The target is KLTH0E02508p, from Saccharomycetales.

Target sequence: MNVSATLNVLRLLQNPGLCIPQLTVGNFGQIPVPIGPSIKAVVLDKDNCFAYPHSNEVWPDYEACKGKTWVELKKAYPGASLLIVSNSAGSSDDKDLKQARLLEETTGVPVLRHKVKKPGCRDEILSYFSGKKITNDPSEIAVVGDRLFTDIMMANLMGSYGVWVRDGVKPSKNPIVHFEKLLFKWLTPGS

Starting minibinder sequence: DDDDDDDDDEFLPELIKVAPEAVAFVKDGDNDDFDDFEKNGDAEILIVAFLVALVIVYRRRRRR

Backbone model:
Amino acid sequence: MNVSATLNVLRLLQNPGLCIPQLTVGNFGQIPVPIGPSIKAVVLDKDNCFAYPHSNEVWPDYEACKGKTWVELKKAYPGASLLIVSNSAGSSDDKDLKQARLLEETTGVPVLRHKVKKPGCRDEILSYFSGKKITNDPSEIAVVGDRLFTDIMMANLMGSYGVWVRDGVKPSKNPIVHFEKLLFKWLTPGS
Amino acid sequence: DDDDDDDDDEFLPELIKVAPEAVAFVKDGDNDDFDDFEKNGDAEILIVAFLVALVIVYRRRRRR
């Protein structure tokens, strides 16, 4: 049994509002850059957020073709202020951190090495940005991702600015993604 | 007064559909979305969705 996931389930039951993002965009290419005037650091999800699942490459529509959101983000949030946090690359599932290293080489953006998966790696993210002297204040961090129950829940648990990328690079067959969209619709009538 | 226990009667029917979608999803298997399901701990969340549906059904029966 996954104790961390079970605890997050209990938090969701007690407060479904933890899944409500501060900003919803249709896809990664629609993210405003800069994300906000008080944002000093940005956490990016990889799979079905800025990249096709299992790819280490930025989806062309976000880098060169239809828009330049990736380029704009790297410009607005240079160096350690832009951080990839993935439940695959850099996670406990990443043997010898090979995925994290390849992803850093391919994107030029640091990848967090973390032991606890999202939404539970909040303290590791805060320690990273504090240690890099970017920010000590979670409200100055934006978290960008396609999953409400990992990325947005993490943002709300941290007191950070959650940006939900509603549609990924490809449509998902994961039934929990369907449930996330149902829950969002129910919690935000009129959206 | 009104018969509804919730403000959105469409939520429960759609939520109940998640269970058969999950069965079909597991039987289809071996795809990129199944890896997403596994790495994010979505099985535990699926249990929550099911329990929420049961609680809602139980509450509706008790109103009668």

All structures and binding effects described here are computed, and none has been measured.

## Trial 1: D8M/E44Y

If the binder takes on D8M/E44Y, its engagement with the target will likely be impaired. D8, in the binder's first helix, only grazes target W186, while E44, in the third helix, rests against target A5. Both mutations trade a negative charge for a more hydrophobic side chain, and tyrosine adds a bulky ring. The variant cannot be placed reliably on the target, so its new contacts are unknown. We keep the starting design.

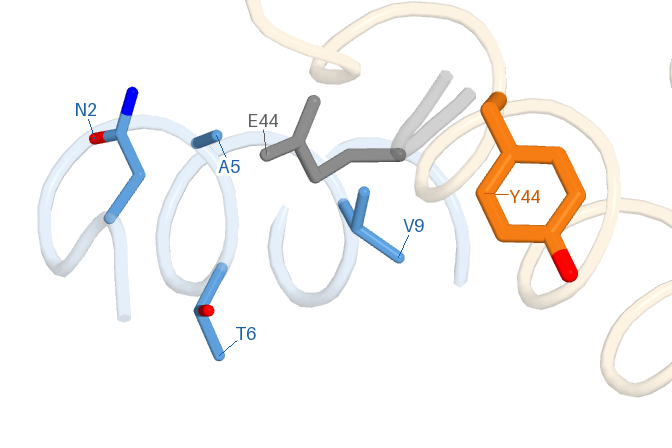
E44Y beside target N2, A5, T6 and V9, with the old side chain gray, the new one orange and target residues blue. The close-ups each come from a single predicted structure, whose polar contacts are dashed; some don't hold up in repeat predictions, and the text doesn't count them.

## Trial 2: E14K/D42Y

The E14K/D42Y variant is predicted to bind less tightly than the best design so far. Binder E14, in the first helix, lies against target L182. Binder D42, in the third, forms a salt bridge with target R147, hydrogen bonds to N174 and touches I176. Tyrosine cannot supply that negative charge, which is a plausible cause, but the charge reversal at position 14 comes with it and no dependable pose emerges. Both mutations are dropped.

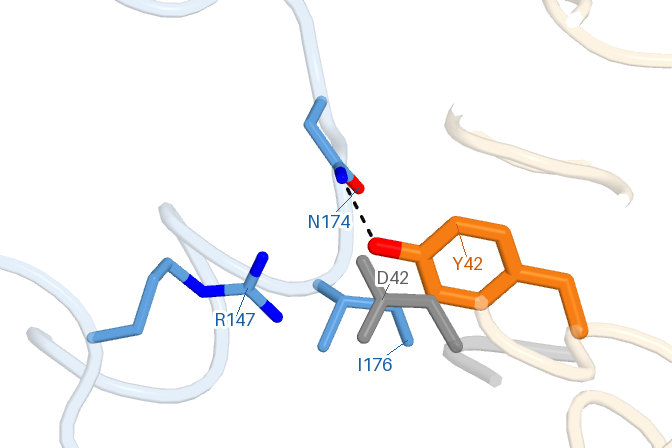
D42Y with target R147, N174 and I176.

## Trial 3: D32T/F37I

In terms of predicted binding, D32T/F37I is a step backward. Both positions are in the binder's second helix, where D32 meets target H54 and F37 covers target N174 and I176. Threonine and isoleucine branch close to the backbone, which tends to suit helices less well, and isoleucine lacks the ring's broad face. Either could matter, but the variant's placement is too uncertain to say, and we set it aside.

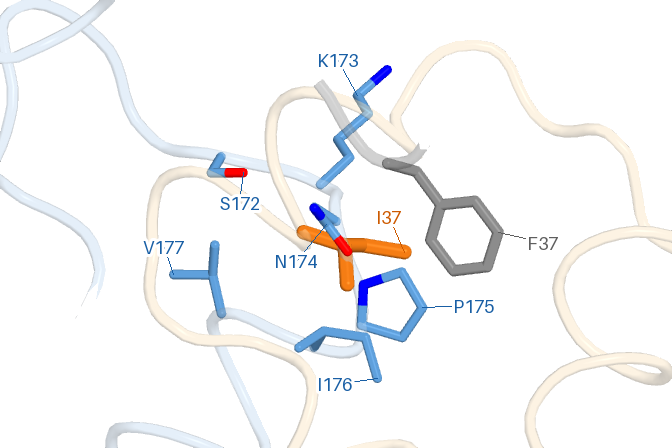
F37I, with the variant laid onto the earlier design's pose, near target S172 through V177.

## Trial 4: F11L/F25L

The F11L/F25L form is expected to grip the target less tightly. In the binder's first helix, F11 sits against the hydrophobic target residues L182, L183 and W186, and F25 lies over target K173, N174 and P175. Leucine keeps the greasy character but offers less surface. With both rings removed together and no trustworthy pose, we cannot tell which is missed. The starting design stays.

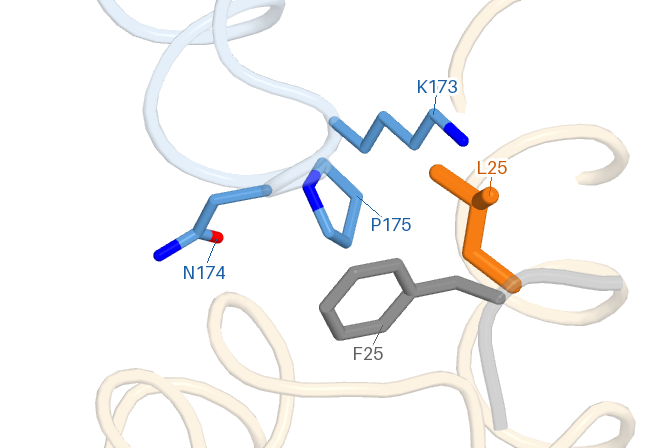
F25L beside target K173, N174 and P175.

## Trial 5: N31G/K39Y

The computed change in binding for N31G/K39Y is a decrease. Binder N31 is in a loop and makes no lasting target contact. K39, in the second helix, pairs with target D47, touches target N87 and hydrogen bonds through its backbone to target K117. Tyrosine gives up the charge pairing, and glycine may loosen the loop. No clear binding arrangement remains to test either idea, and neither mutation is kept.

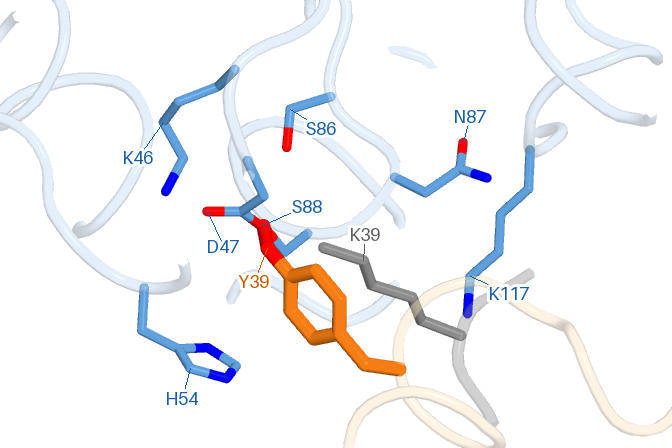
K39Y among target residues including D47, N87 and K117.

## Trial 6: D32N/V52L

The binder is altered by D32N/V52L, and its modelled grip is loosened. Asparagine preserves the shape of binder D32, next to target H54, but removes its charge. Leucine lengthens V52, a third-helix residue that just brushes target L13. These are mild substitutions, yet the complex is left ill defined, and the old contacts do not explain why. We stay with the starting design.

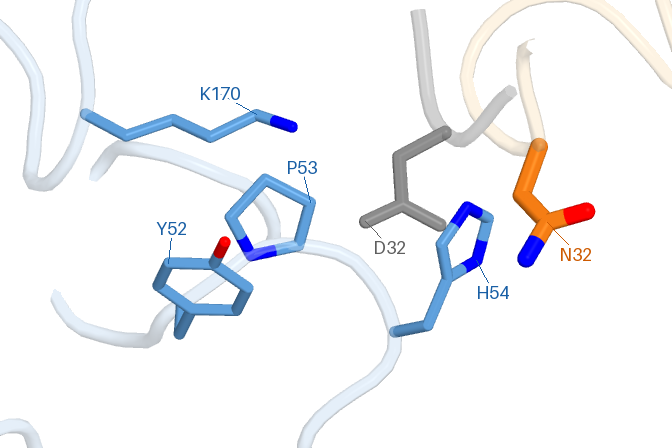
D32N near target Y52, P53, H54 and K170.

## Trial 7: V18I/D33N/E44M/I45L

With V18I/D33N/E44M/I45L, engagement will likely be impaired. Binder V18, in the first helix, lightly touches target P175, F179 and L182. D33, in the second, forms a salt bridge with target K170 and lies along S172 to N174, hydrogen bonding to the K173 backbone. In the third, E44 meets target A5, and I45 fits against target F149, I176 and F179.

The mutations remove negative charges and reshape hydrophobic side chains at once. Without a credible pose, none can be singled out, and all are discarded.

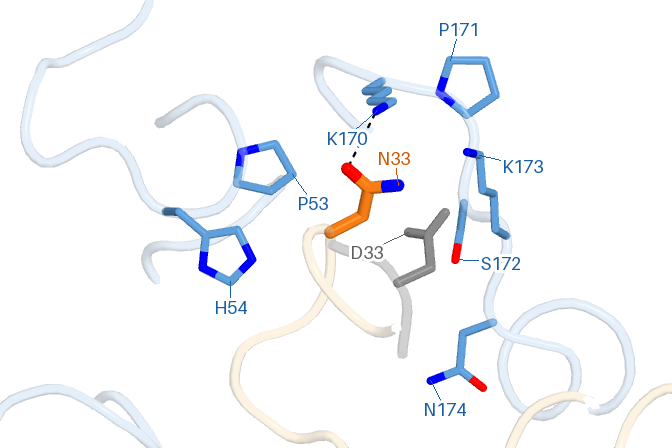
D33N beside target P53, H54 and K170 through N174.

## Trial 8: F25T/I56L

The F25T/I56L variant is predicted to bind more tightly than the best design so far. Where binder F25 spanned target K173, N174 and P175, the smaller threonine touches only P175. In the third helix, I56 had no steady partner, but L56 reaches target P16 and W186. Leucine favors helices and carries its branch farther out, which may suit these nonpolar rings.

Other contacts shift too. Binder D8 gains a hydrogen bond to target W186, binder D36 gains one to target H54, and binder F37 settles on target P175. Binder D33 loses its salt bridge to target K170 and its contacts with S172 and N174, so those appear dispensable. The new leucine packing is an attractive explanation, though neither mutation is tested alone. Both are carried forward.

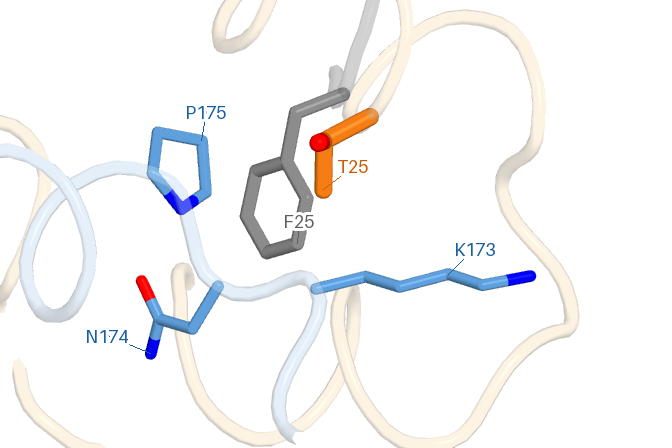
F25T with target K173, N174 and P175.

## Trial 9: F37M/R59Y

For predicted binding, F37M/R59Y is a large step backward. Binder F37 now rests on target N174 and P175, and R59, in the third helix, hydrogen bonds to the backbone of target L13. Flexible methionine lacks the flat face that stacks well on proline, and tyrosine is unlikely to reproduce arginine's hydrogen bond. The variant has no reliable pose and is dropped. Both replacements of F37 have fared badly, though each came with another mutation.

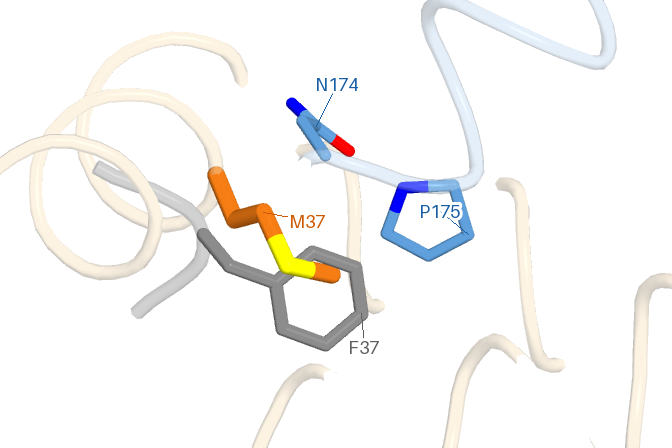
F37M beside target N174 and P175.

## Trial 10: D42E/V55L

The D42E/V55L form is expected to grip the target far less tightly. Binder D42 still engages target R147, N174 and I176, while V55, farther along the third helix, touches target L13. Each mutation keeps the chemistry and adds a carbon, yet the binder's placement becomes uncertain. Taken with D42Y, this suggests that position 42 needs aspartate's short reach as well as its charge, although V55L could be responsible here. Neither is kept.

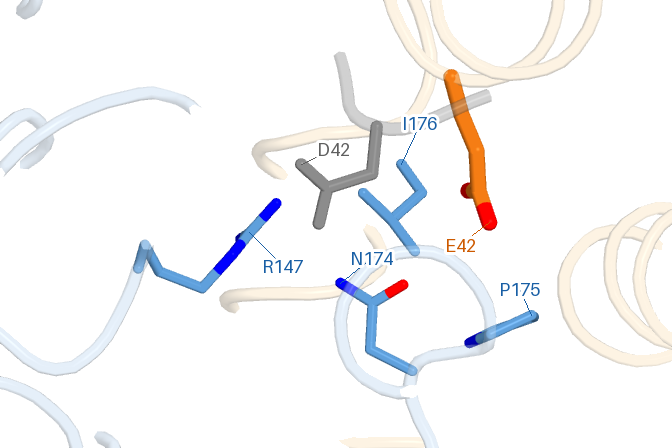
D42E with target R147, N174, P175 and I176.

## Trial 11: V55I/R60K

The computed effect of V55I/R60K is a large decrease in binding. In the binder's third helix, V55 contacts target L13 and R60 lies against target W186. Lysine keeps the charge but lacks arginine's flat guanidinium group, which can stack on tryptophan. Isoleucine, like leucine before it, enlarges position 55, so space there may be limited. Both readings are tentative without a convincing pose, and the best design so far is unchanged.

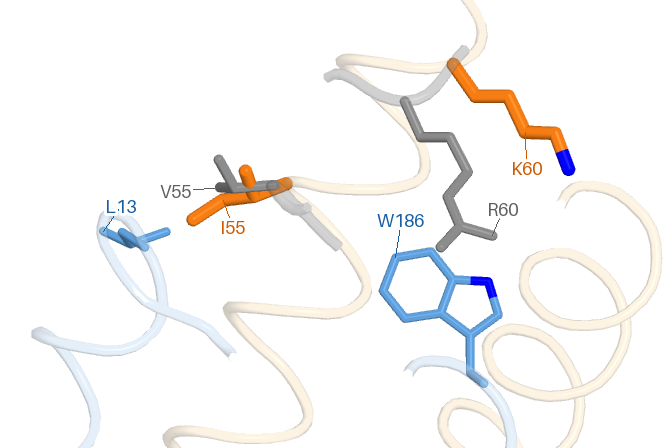
V55I and R60K, with the variant laid onto the earlier design's pose, near target L13 and W186.

## Trial 12: D7A/P13A

The binder is altered by D7A/P13A, and its modelled grip is tightened. Both sites are in its first helix. Position 7 only skims target W186 before and after, position 13 stays clear of the target, and binder A53 loses its contact with target F179. The contacts therefore do not explain the gain. Alanine may steady the helix by replacing a proline and thinning a run of negative charges. Both mutations are kept.

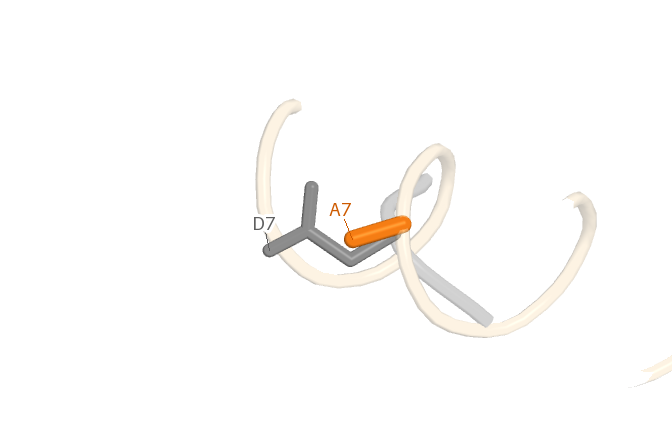
D7A, with no target residue close enough to be drawn.

## Trial 13: E14G/P20E

If the binder takes on E14G/P20E, its engagement will likely be enhanced. Binder E14 lay against target L182, which glycine hardly reaches. Position 20, also in the first helix, has no stable contact as either residue. Elsewhere, binder A53 regains target F179.

Removing another proline may help the helix, or a long charged side chain may be unhelpful beside the target's leucine, which would also fit E14K. The trial cannot separate these possibilities, and both mutations go forward.

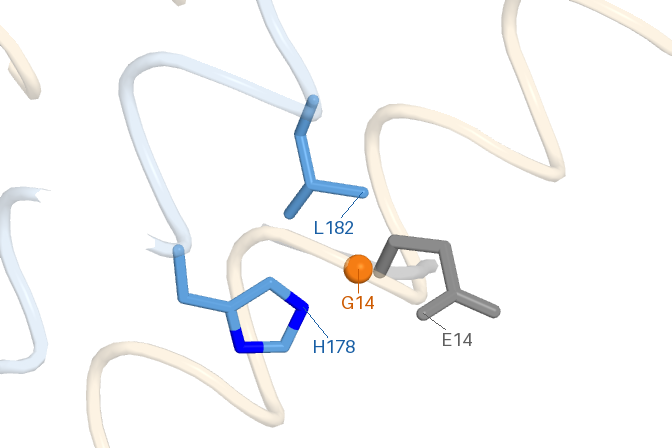
E14G near target H178 and L182.

## Trial 14: D6A/L15I/E38V/A53G

The D6A/L15I/E38V/A53G variant is predicted to bind more tightly than the best design so far. Binder positions 6 and 38, in the first and second helices, shed negative charges and remain without steady target contacts. Position 15 keeps its contact with target F179 as isoleucine, while position 53 gives it up as glycine.

Binder F11 now reaches target F179, and binder V52 reaches target V9. Trimming position 53 and reshaping position 15 may let the hydrophobic faces settle together, but the credit belongs to the set, which we keep whole.

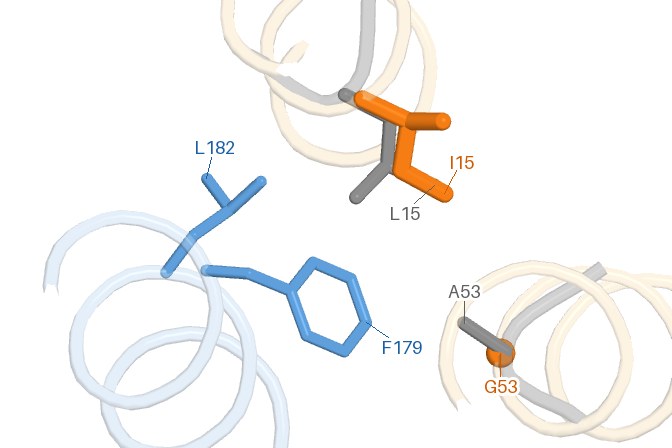
L15I and A53G with target F179 and L182.

## Trial 15: F11W/E44S/V52A/R59K

In predicted binding, F11W/E44S/V52A/R59K is a major step backward. Binder F11 sits among target F179, L182, L183 and W186, where tryptophan may be too large. Binder V52 touches target V9, L10, L12 and L13, a patch that alanine would cover poorly. Serine shortens binder E44, now against target M1, and lysine may not maintain binder R59's hydrogen bond to the target L13 backbone. No well-defined pose is found, so the cause stays unresolved and the set is dropped.

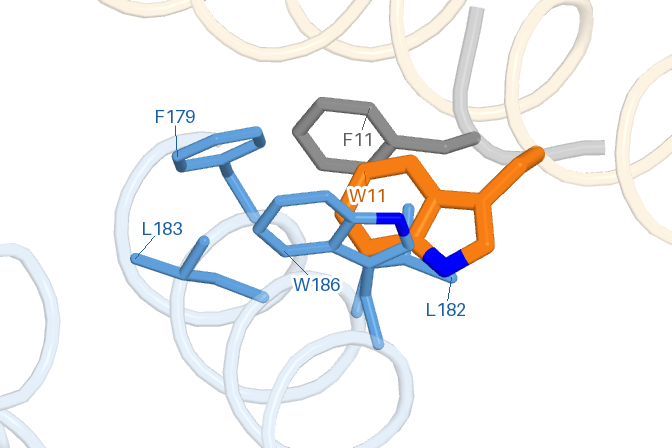
F11W among target F179, L182, L183 and W186.

## The final design

The best design overall comes from trial 14 and carries D6A/D7A/P13A/E14G/L15I/P20E/F25T/E38V/A53G/I56L. It is predicted to bind far better than the starting design, with a confidently modelled interface.

Final sequence: DDDDDAADDEFLAGIIKVAEEAVATVKDGDNDDFDDFVKNGDAEILIVAFLVGLVLVYRRRRRR

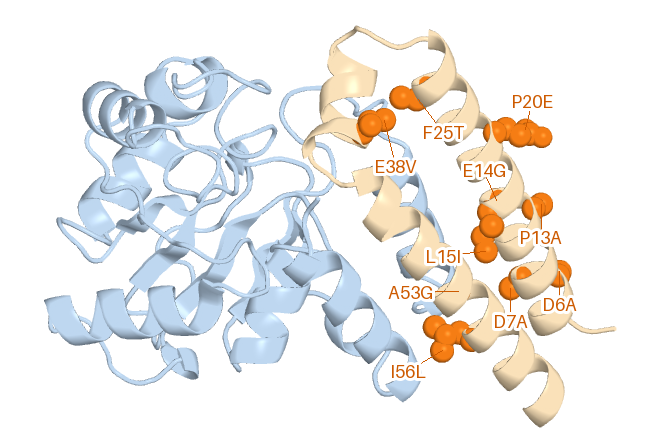
The final complex, with the target pale blue, the binder pale orange and side chains that differ from the start as orange spheres.

## What this target wants

The predictions favor a hydrophobic face spread across two helical stretches of the target. Around target P175 to W186, that means phenylalanine at binder positions 11, 37 and 50, and aliphatic side chains at 15, 18, 46, 49 and 56. Against target A5 to L13, it means I45 and compact valines at 48, 52 and 55.

Polar contacts border this face. Binder D42 pairs with target R147 and N174, R59 bonds to the target L13 backbone, and R60 lies on target W186. Binder D8, E10, E21 and D36 engage target W186, K185, H178 and H54, respectively.

The predictions also favor removing the first-helix prolines and some uninvolved acidic residues, and they accept small side chains at binder positions 14, 25 and 53. They argue against replacing F11, F37, D42 or R59, or enlarging V55, even with chemically similar residues. Since every trial combines mutations, these preferences for individual positions remain inferences.